# An antibody Fv against a LexA repressor DNA-binding domain-containing protein

The starting design is an antibody Fv set against a largely helical surface of its target, a LexA repressor DNA-binding domain-containing protein from Eubacteriales.

Target: MSDGRLSKKELAVVTGIVGFLHENGFPPTVRELCGLLGYSSTSTVHRYLKRLSENGVISYEPTKPRTLVFHGFID

Starting design: VH: QVQLQESGGGLVQPRGSLKLSCAASGFTFSYNAMNWVRQAPGKGLEWVARIGSKFANYATYYADSVRDRFTISRDDSQSMLYLQMNNLKTEDTGIYYCVRFPRYFPTSYWGQGTTLTVSS VL: DIQLTQSPSSLAVSAGEKVTMNCKSSQNLLHPILRLNFLAWYRQKPGQSPKLLIYWASYRASGVPDRFTGSGSGTDFTLTISSVQAEDLAVYYCKQDYGLTTFGGGTKLEIK

Co-folded model of the target and the binder:
């Protein structure tokens, strides 16, 4: 009953964050993540980030760049 | 939307040199690592080289079969990827693809390929 | 380097039949933090560039029909085509991105 699994699009957001961090040594900005994921609107990425943050999968400061942190999946 | 167009293939003698180009459009080129993949006639796919984005300080990686002979480079201002190939061997013959696929990210986009023939 | 071994090297089936092909990795492709297998499947039709079918071992790429299913984890992976169609005549490659990118040798599918 509990759904701790991420959607295909949420997983893409998470892998984009982790992949960018591993290649670059720092987290992406929201605008950079939007470009990496191929979204035309940053509002879509913000919506996924809000949901992921509410679920404890990530954290970030919405007003500060490069504060995205991946904490792990909900089991 | 995403387009990758390779050019510069041709017929070259052994130990010769050739430079391949790939024009990219439809995505933020400077944010993306880029790759070359080749395919010998009737054979499978072989990854050749990768160059990181500006965020990876353009780090380069090569397959052992081409190390020290091939140089991958890019021009982000023109959205161009390059492969300088020196000391060519007959086993370098094949179709060369310009490819966008990040290490952990699931998307991939392939060009149509440009053909290199290395023969006497 | 991570070596990928595909089997069989070729097979021929009638349209409508089920096809299974395998990819074995010399190293574990399951990322312990992301909990994803960095294994992809590509289809290359005659005269065309390869096209992504499956990523993260089991996720279908956009526009890929439901008849294509990826499965497996760790070192053993399978691509299944539940009801082969004529347009599925192609060579199928697995690819890993856990380490520096490598491809399997391919499985050629022919339709009788």
């Amino acid at each position: 009953m509990s759904d701790g699994r991420l959607s295909k699009k949420e997983l893409a957001v998470v892998t984009g964050i982790v992949g960018f961090l591993h290649e670059n040594g720092f987290p992406p900005t929201v605008r950079e993540l939007c470009g990496l994921l191929g979204y035309s609107s940053t509002s879509t990425v913000h919506r996924y980030l809000k949901r992921l943050s509410e679920n404890g999968v990530i954290s970030y400061e919405p007003t500060k760049p490069r504060t995205l942190v991946f904490h792990g999946f909900i089991d | 939307q995403v387009q990758l167009q390779e050019s510069g293939g041709g017929l070259v003698q052994p130990r010769g040199s050739l430079k391949l180009s790939c024009a990219a459009s439809g995505f933020t080129f400077s944010y993306n690592a880029m790759n070359w993949v080749r395919q010998a006639p009737g054979k499978g796919l072989e990854w050749v080289a990768r160059i990181g984005s500006k965020f990876a300080n353009y780090a380069t990686y090569y397959a052992d079969s081409v190390r020290d002979r091939f140089t991958i480079s890019r021009d982000d201002s023109q959205s161009m990827l390059y492969l300088q190939m020196n000391n060519l061997k007959t086993e370098d013959t094949g179709i060369y693809y310009c490819v966008r696929f990040p290490r952990y990210f699931p998307t991939s986009y392939w060009g149509q390929g440009t053909t290199l023939t290395v023969s006497s | 380097d991570i070596q990928l071994t595909q089997s069989p090297s070729s097979l021929a089936v009638s349209a409508g039949e089920k096809v299974t092909m395998n990819c074995k990795s010399s190293q574990n492709l399951l990322h312990p933090i992301l909990r994803l297998n960095f294994l992809a499947w590509y289809r290359q039709k005659p005269g065309q560039s390869p096209k992504l079918l499956i990523y993260w071992a089991s996720y279908r790429a956009s526009g890929v029909p439901d008849r294509f299913t990826g499965s497996g984890s760790g070192t053993d992976f399978t691509l299944t085509i539940s009801s082969v169609q004529a347009e599925d005549l192609a060579v199928y490659y697995c690819k890993q991105d856990y380490g520096l990118t490598t491809f399997g040798g391919g499985t050629k599918l022919e339709i009788k």

Structures and binding changes alike come from computational modelling, not measurement. Binder residues are marked VH or VL and numbered sequentially along each chain, not by an antibody scheme.

In CDR-H3, VH Y104 lies against target G19 and H22, and VH F105 against target A12, G16, L36 and L37. VH F55 covers target F20, N24, F26 and E32, VH Y31 meets target E32, and VH R50 forms a salt bridge with target E23. In the light chain, CDR-L1 reaches target V18, F70, F73 and D75, while CDR-L2 rests on target K8, L11 and T15.

## CDR-H3 and the loops around target V18 to N24

The VH R100G candidate is predicted to bind far less tightly than the starting design. The arginine only grazes target L36, yet with glycine the Fv cannot be placed reliably. The side chain may support the shape of CDR-H3, which glycine would loosen.

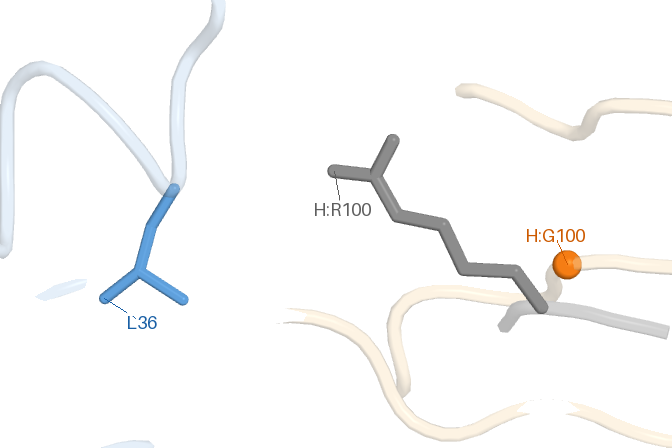
VH R100G near target L36, with the old side chain gray, the new one orange and the target blue. Each close-up shows one of several predicted models, with close polar atoms joined by dashes; some don't hold up in repeat predictions, and the text doesn't count them.

VL L34F gives a better predicted binder and becomes the working design. Leucine contacts target V18, whereas the larger ring spans target V18, L21 and H22, plausibly covering more nonpolar surface. The pose also shifts. VH T28 and VH R103 gain hydrogen bonds to the backbones of target G35 and G19, respectively, and VH Y31 reaches target L36. VH A56 loses its hydrogen bond to target N24, VH Y104 leaves target H22, and VL I33 leaves target F70.

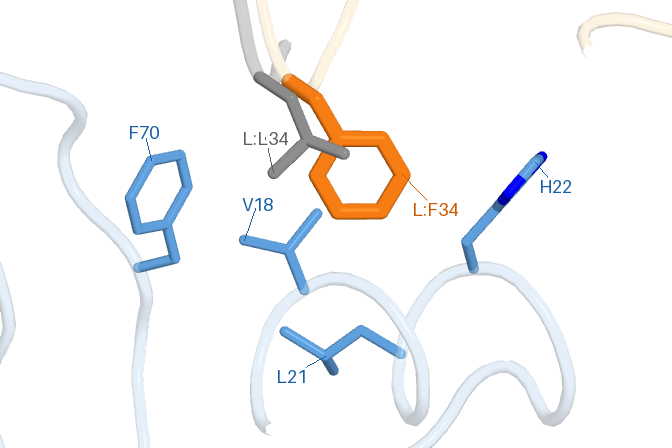
VL L34F with target V18, L21, H22 and F70, the old binder overlaid on the new pose.

The effect of VH A56R/Y104L is to raise predicted affinity, and both mutations are carried forward. VH R56 lies along target E23 and N24, where alanine scarcely reaches N24, and VH F55 gains contact with target N24. VH L104 keeps target G19 but gives up the tyrosine's contacts with target F20, E23 and L36 and a backbone hydrogen bond to target G16. The arginine's reach may outweigh these losses, but neither mutation is tested alone.

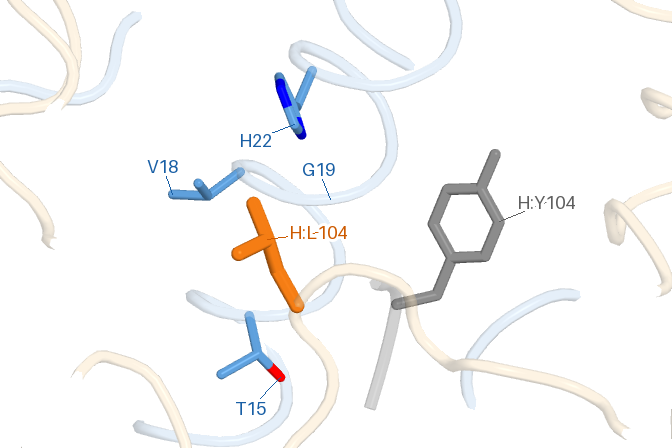
VH Y104L with target T15, V18, G19 and H22, the old binder overlaid on the new pose.

## CDR-H1, CDR-L1 and the rim of target H22 and E23

Introducing VH Y31R brings a large decline in predicted binding. The tyrosine rests on target E32, G35 and L36, while the arginine candidate has no dependable pose. Despite the nearby glutamate, this patch appears to suit a ring better than a flexible, charged chain.

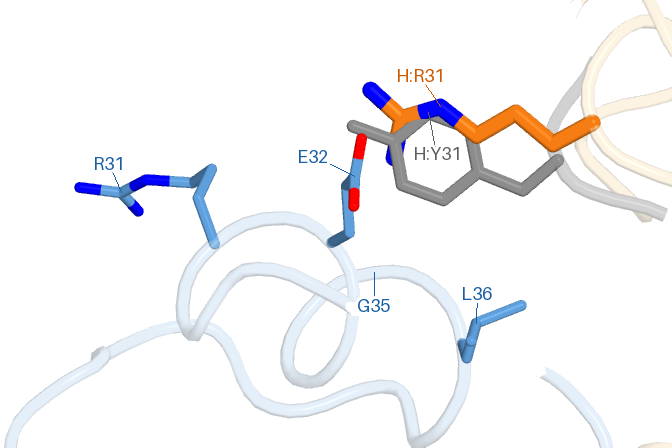
VH Y31R with target R31, E32, G35 and L36.

The modelled complex with VL H31Y is less tight than that of the working design. Tyrosine turns a marginal contact with target H22 into a full one, but VL L36 comes away from target F70 and F73. The added bulk may cost more hydrophobic packing than it supplies.

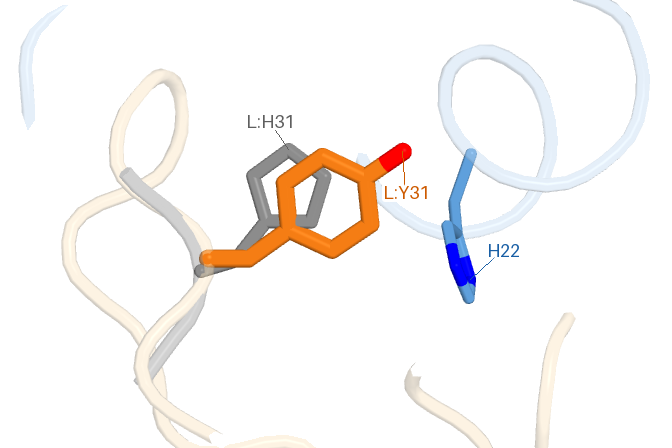
VL H31Y beside target H22.

VL L36R/F38Y makes a far worse predicted binder. VL R36 keeps target F73 and forms a salt bridge with target D75, but loses the leucine's contacts with target V18 and F70. VL Y38 adds a hydrogen bond to its existing contact with target H22. Elsewhere, VL F34 gains target F70 and VL Y59 loses target F73. The new polar bonds seem a poor exchange for nonpolar packing, although either mutation could be responsible.

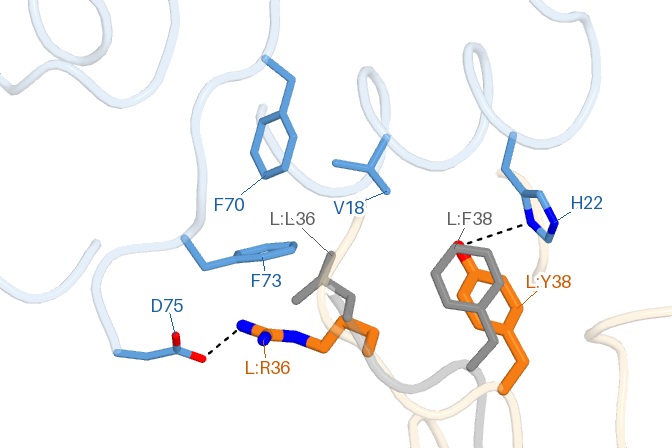
VL L36R/F38Y with target V18, H22, F70, F73 and D75.

VH A33T with VL F38H lowers computed affinity sharply. Threonine presses against target E23 and hydrogen-bonds to it, where alanine is only marginally in contact. Histidine still meets target H22, and VH P106 loses target A12. Crowding near target E23 or a more polar ring at VL 38 could contribute, but the contacts do not explain so large a drop.

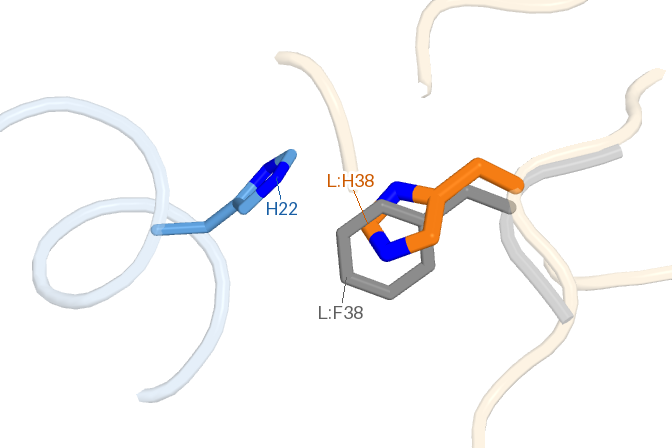
VL F38H beside target H22.

With VH Y31W/L104F comes a steep decline in predicted binding. Tryptophan retains target E32 and G35 but not L36, and the hydrogen bond from VH T28 to target G35 disappears. VH F104 keeps target G19 and adds H22. The bulkier indole may unsettle CDR-H1, though the two mutations cannot be separated.

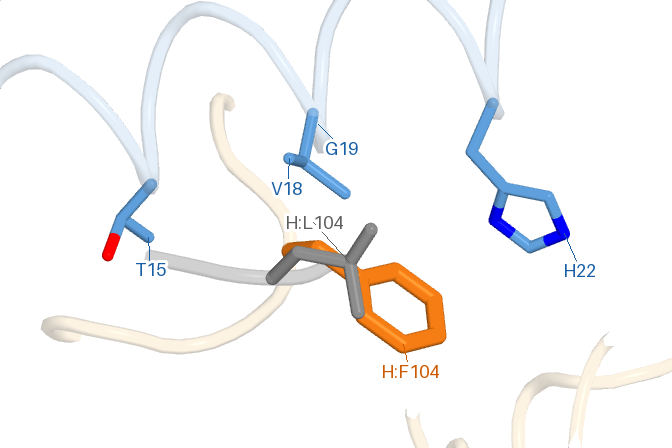
VH L104F with target T15, V18, G19 and H22.

The candidate combining VH G52L and VL D97E is expected to bind far less tightly than the working design. Beforehand, VH G52 just brushes target E23, as VL D97 does target H22; afterwards, no reliable pose emerges. Both side chains grow, so a lack of room is one possible cause.

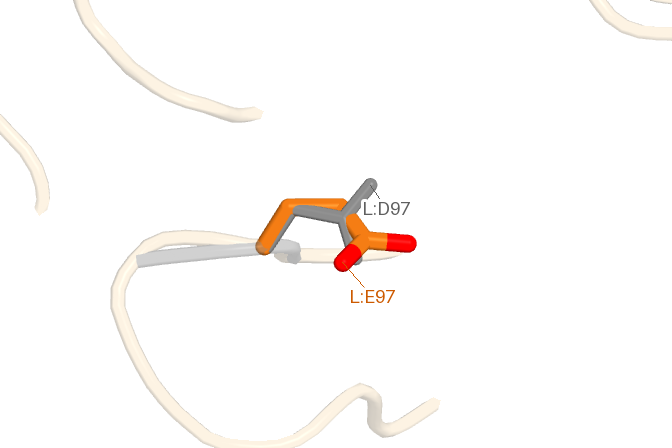
VL D97E, with the candidate overlaid on the earlier design's pose.

## CDR-L2 and CDR-H3 near target L11 and T15

VH R103T with VL Y59F yields a better predicted binder, which becomes the working design. VH T103 gives up the arginine's salt bridge with target E23 and only skims target T15 and G19. VL F59 contacts target D3, L11 and F73, just as tyrosine does. Removing the hydroxyl may suit this partly hydrophobic patch, but the contacts neither explain the gain nor assign it to one mutation.

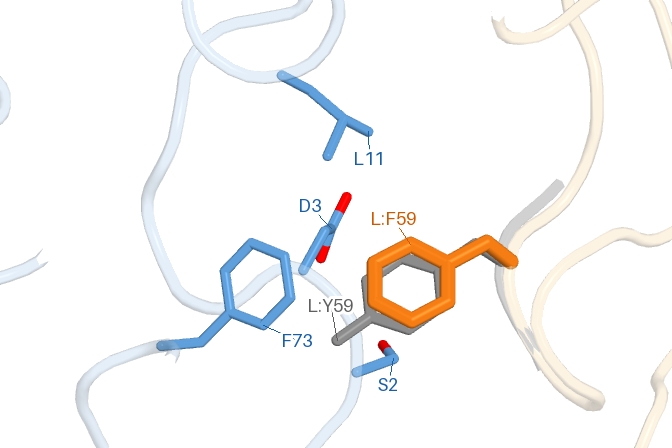
VL Y59F with target S2, D3, L11 and F73.

The effect of VL F38S is to lower predicted affinity. Phenylalanine sits against target H22, which serine hardly reaches. This single mutation suggests that covering the histidine with a ring is useful.

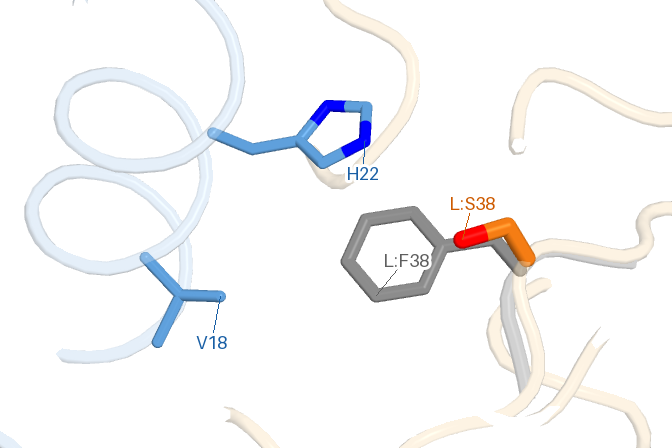
VL F38S with target V18 and H22.

Introducing VH P106F produces no clear shift in modelled binding, and proline is retained. In place of a glancing contact with target T15, the ring lies on target L11, A12 and T15, while VH L104 gains target G16 and L36. The extra packing may be offset by losing proline's restraint on the loop.

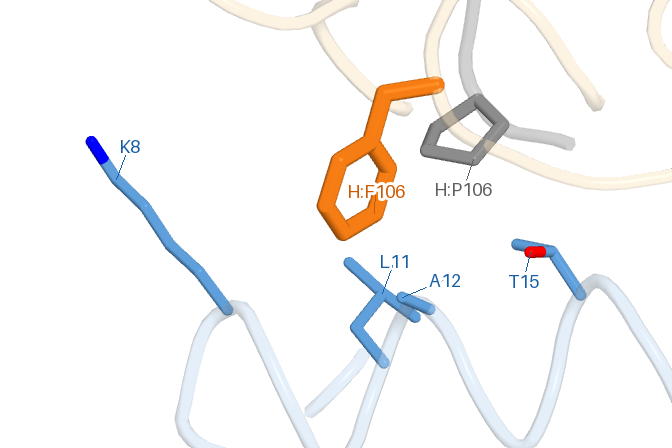
VH P106F with target K8, L11, A12 and T15.

The complex carrying VH S53Q and VL F59Y is predicted to be far less tight than that of the working design. Glutamine, like serine, only grazes target N24, and now also E23. The restored tyrosine keeps target L11 and F73 but not D3. Although VL Y98 gains a backbone hydrogen bond to target H22, VH T28, Y31 and F55 lose their links to target G35, L36 and E32, respectively. This suggests a disturbed VH footprint, without isolating either mutation.

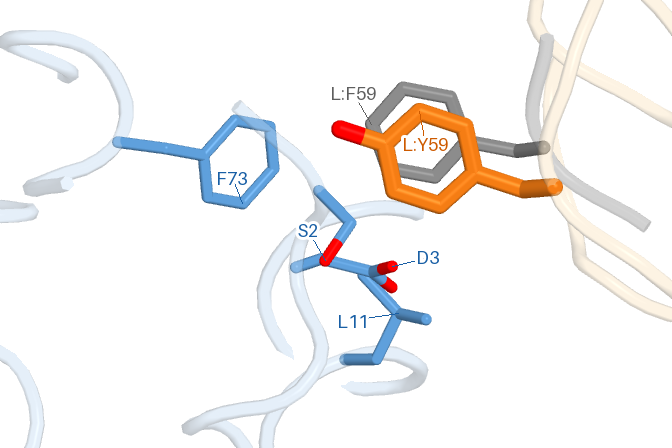
VL F59Y with target S2, D3, L11 and F73.

VH T103E makes essentially no change in predicted binding and is not adopted. Threonine skims target T15 and G19, glutamate only T15, and VL Y98 gains a backbone hydrogen bond to target H22. With so little direct contact, the position apparently tolerates a negative charge.

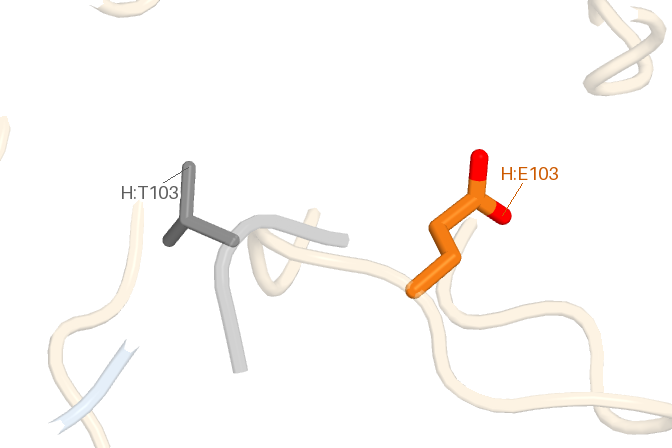
VH T103E, with the old binder overlaid on the new pose.

VL F59G lowers computed affinity. The ring's contacts with target D3, L11 and F73 vanish, and glycine makes no lasting contact in their place. The side chain therefore seems to help hold this edge of the interface.

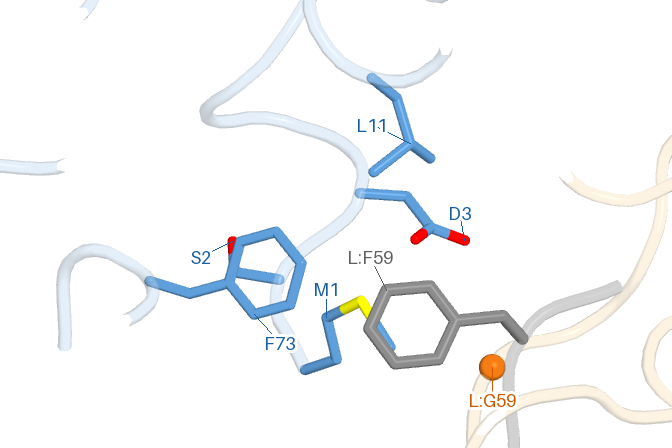
VL F59G with target M1, S2, D3, L11 and F73.

## Ring side chains in CDR-H1, CDR-L1 and CDR-H3

Introducing VH Y31F with VL F38H leads to a decline in predicted binding. VH F31 still covers target E32, G35 and L36, and VL H38 still meets target H22, so the contacts offer no explanation. Both candidates containing VL F38H fare worse, consistent with a preference for phenylalanine, but each carries a second mutation.

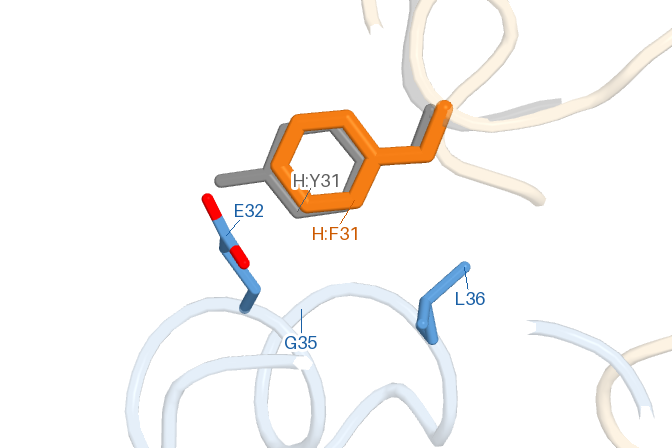
VH Y31F with target E32, G35 and L36.

The VH P102Y candidate is predicted to bind about as tightly as the working design, which stays unchanged. Neither residue makes sustained contact with the target. VH R56 loses its hydrogen bond to the backbone of target E23 at no evident net cost.

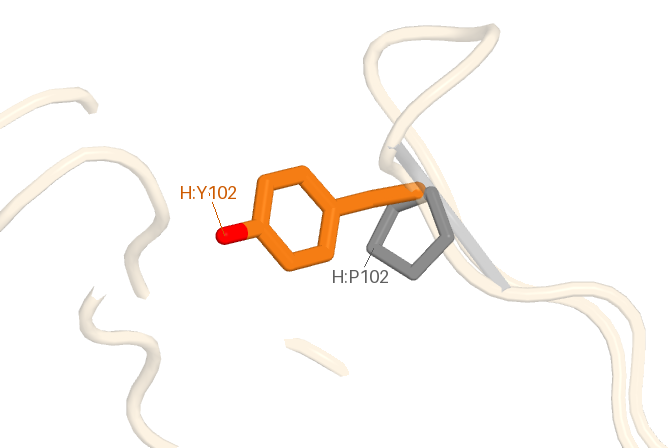
A close view of VH P102Y.

## The assembled interface

The best design carries VH A56R/R103T/Y104L and VL L34F/Y59F. Its interface is modelled with confidence, and its predicted binding is far better than that of the starting design.

Final design: VH: QVQLQESGGGLVQPRGSLKLSCAASGFTFSYNAMNWVRQAPGKGLEWVARIGSKFRNYATYYADSVRDRFTISRDDSQSMLYLQMNNLKTEDTGIYYCVRFPTLFPTSYWGQGTTLTVSS VL: DIQLTQSPSSLAVSAGEKVTMNCKSSQNLLHPIFRLNFLAWYRQKPGQSPKLLIYWASFRASGVPDRFTGSGSGTDFTLTISSVQAEDLAVYYCKQDYGLTTFGGGTKLEIK

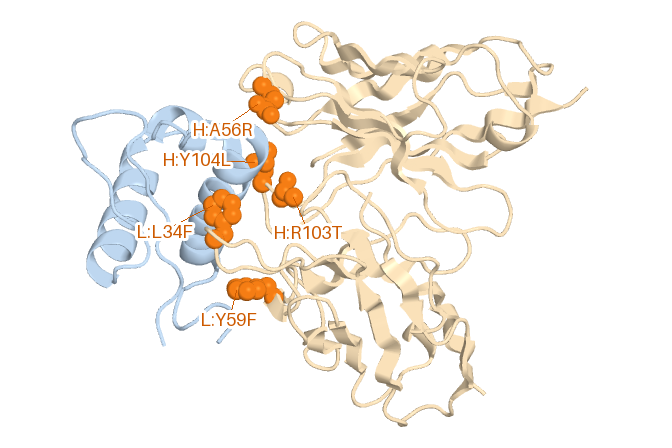
The whole final complex, with the target pale blue, the binder pale orange and side chains that differ from the start as orange spheres.

On the VL side, the predictions favor broad nonpolar coverage. Single mutations support phenylalanine at VL 34 over target V18, L21 and H22, at VL 38 against target H22, and at VL 59 over target D3, L11 and F73. VL L36 on target V18, F70 and F73 and the unvaried VL W56 on target T15, V18 and F73 complete this surface.

On the VH side, they favor tyrosine at VH 31 over target E32, G35 and L36, with VH T28 bonded to the backbone of target G35. The unvaried VH F55 and F105 supply rings against target F20 and against target L36 and L37, respectively. VH R56 along target E23 and N24 and VH L104 over target G19 are supported only as a pair. VH R100 appears worth keeping despite its slight contact, whereas VH 102, 103 and 106 each tolerate a quite different residue.

The predictions disfavor stripping the rings from VL 38 or 59, placing arginine at VH 31, and putting tyrosine at VL 31. Paired mutations also caution against enlarging VH 33, 52 or 53, and against adding hydrogen bonds or salt bridges at the expense of existing hydrophobic packing.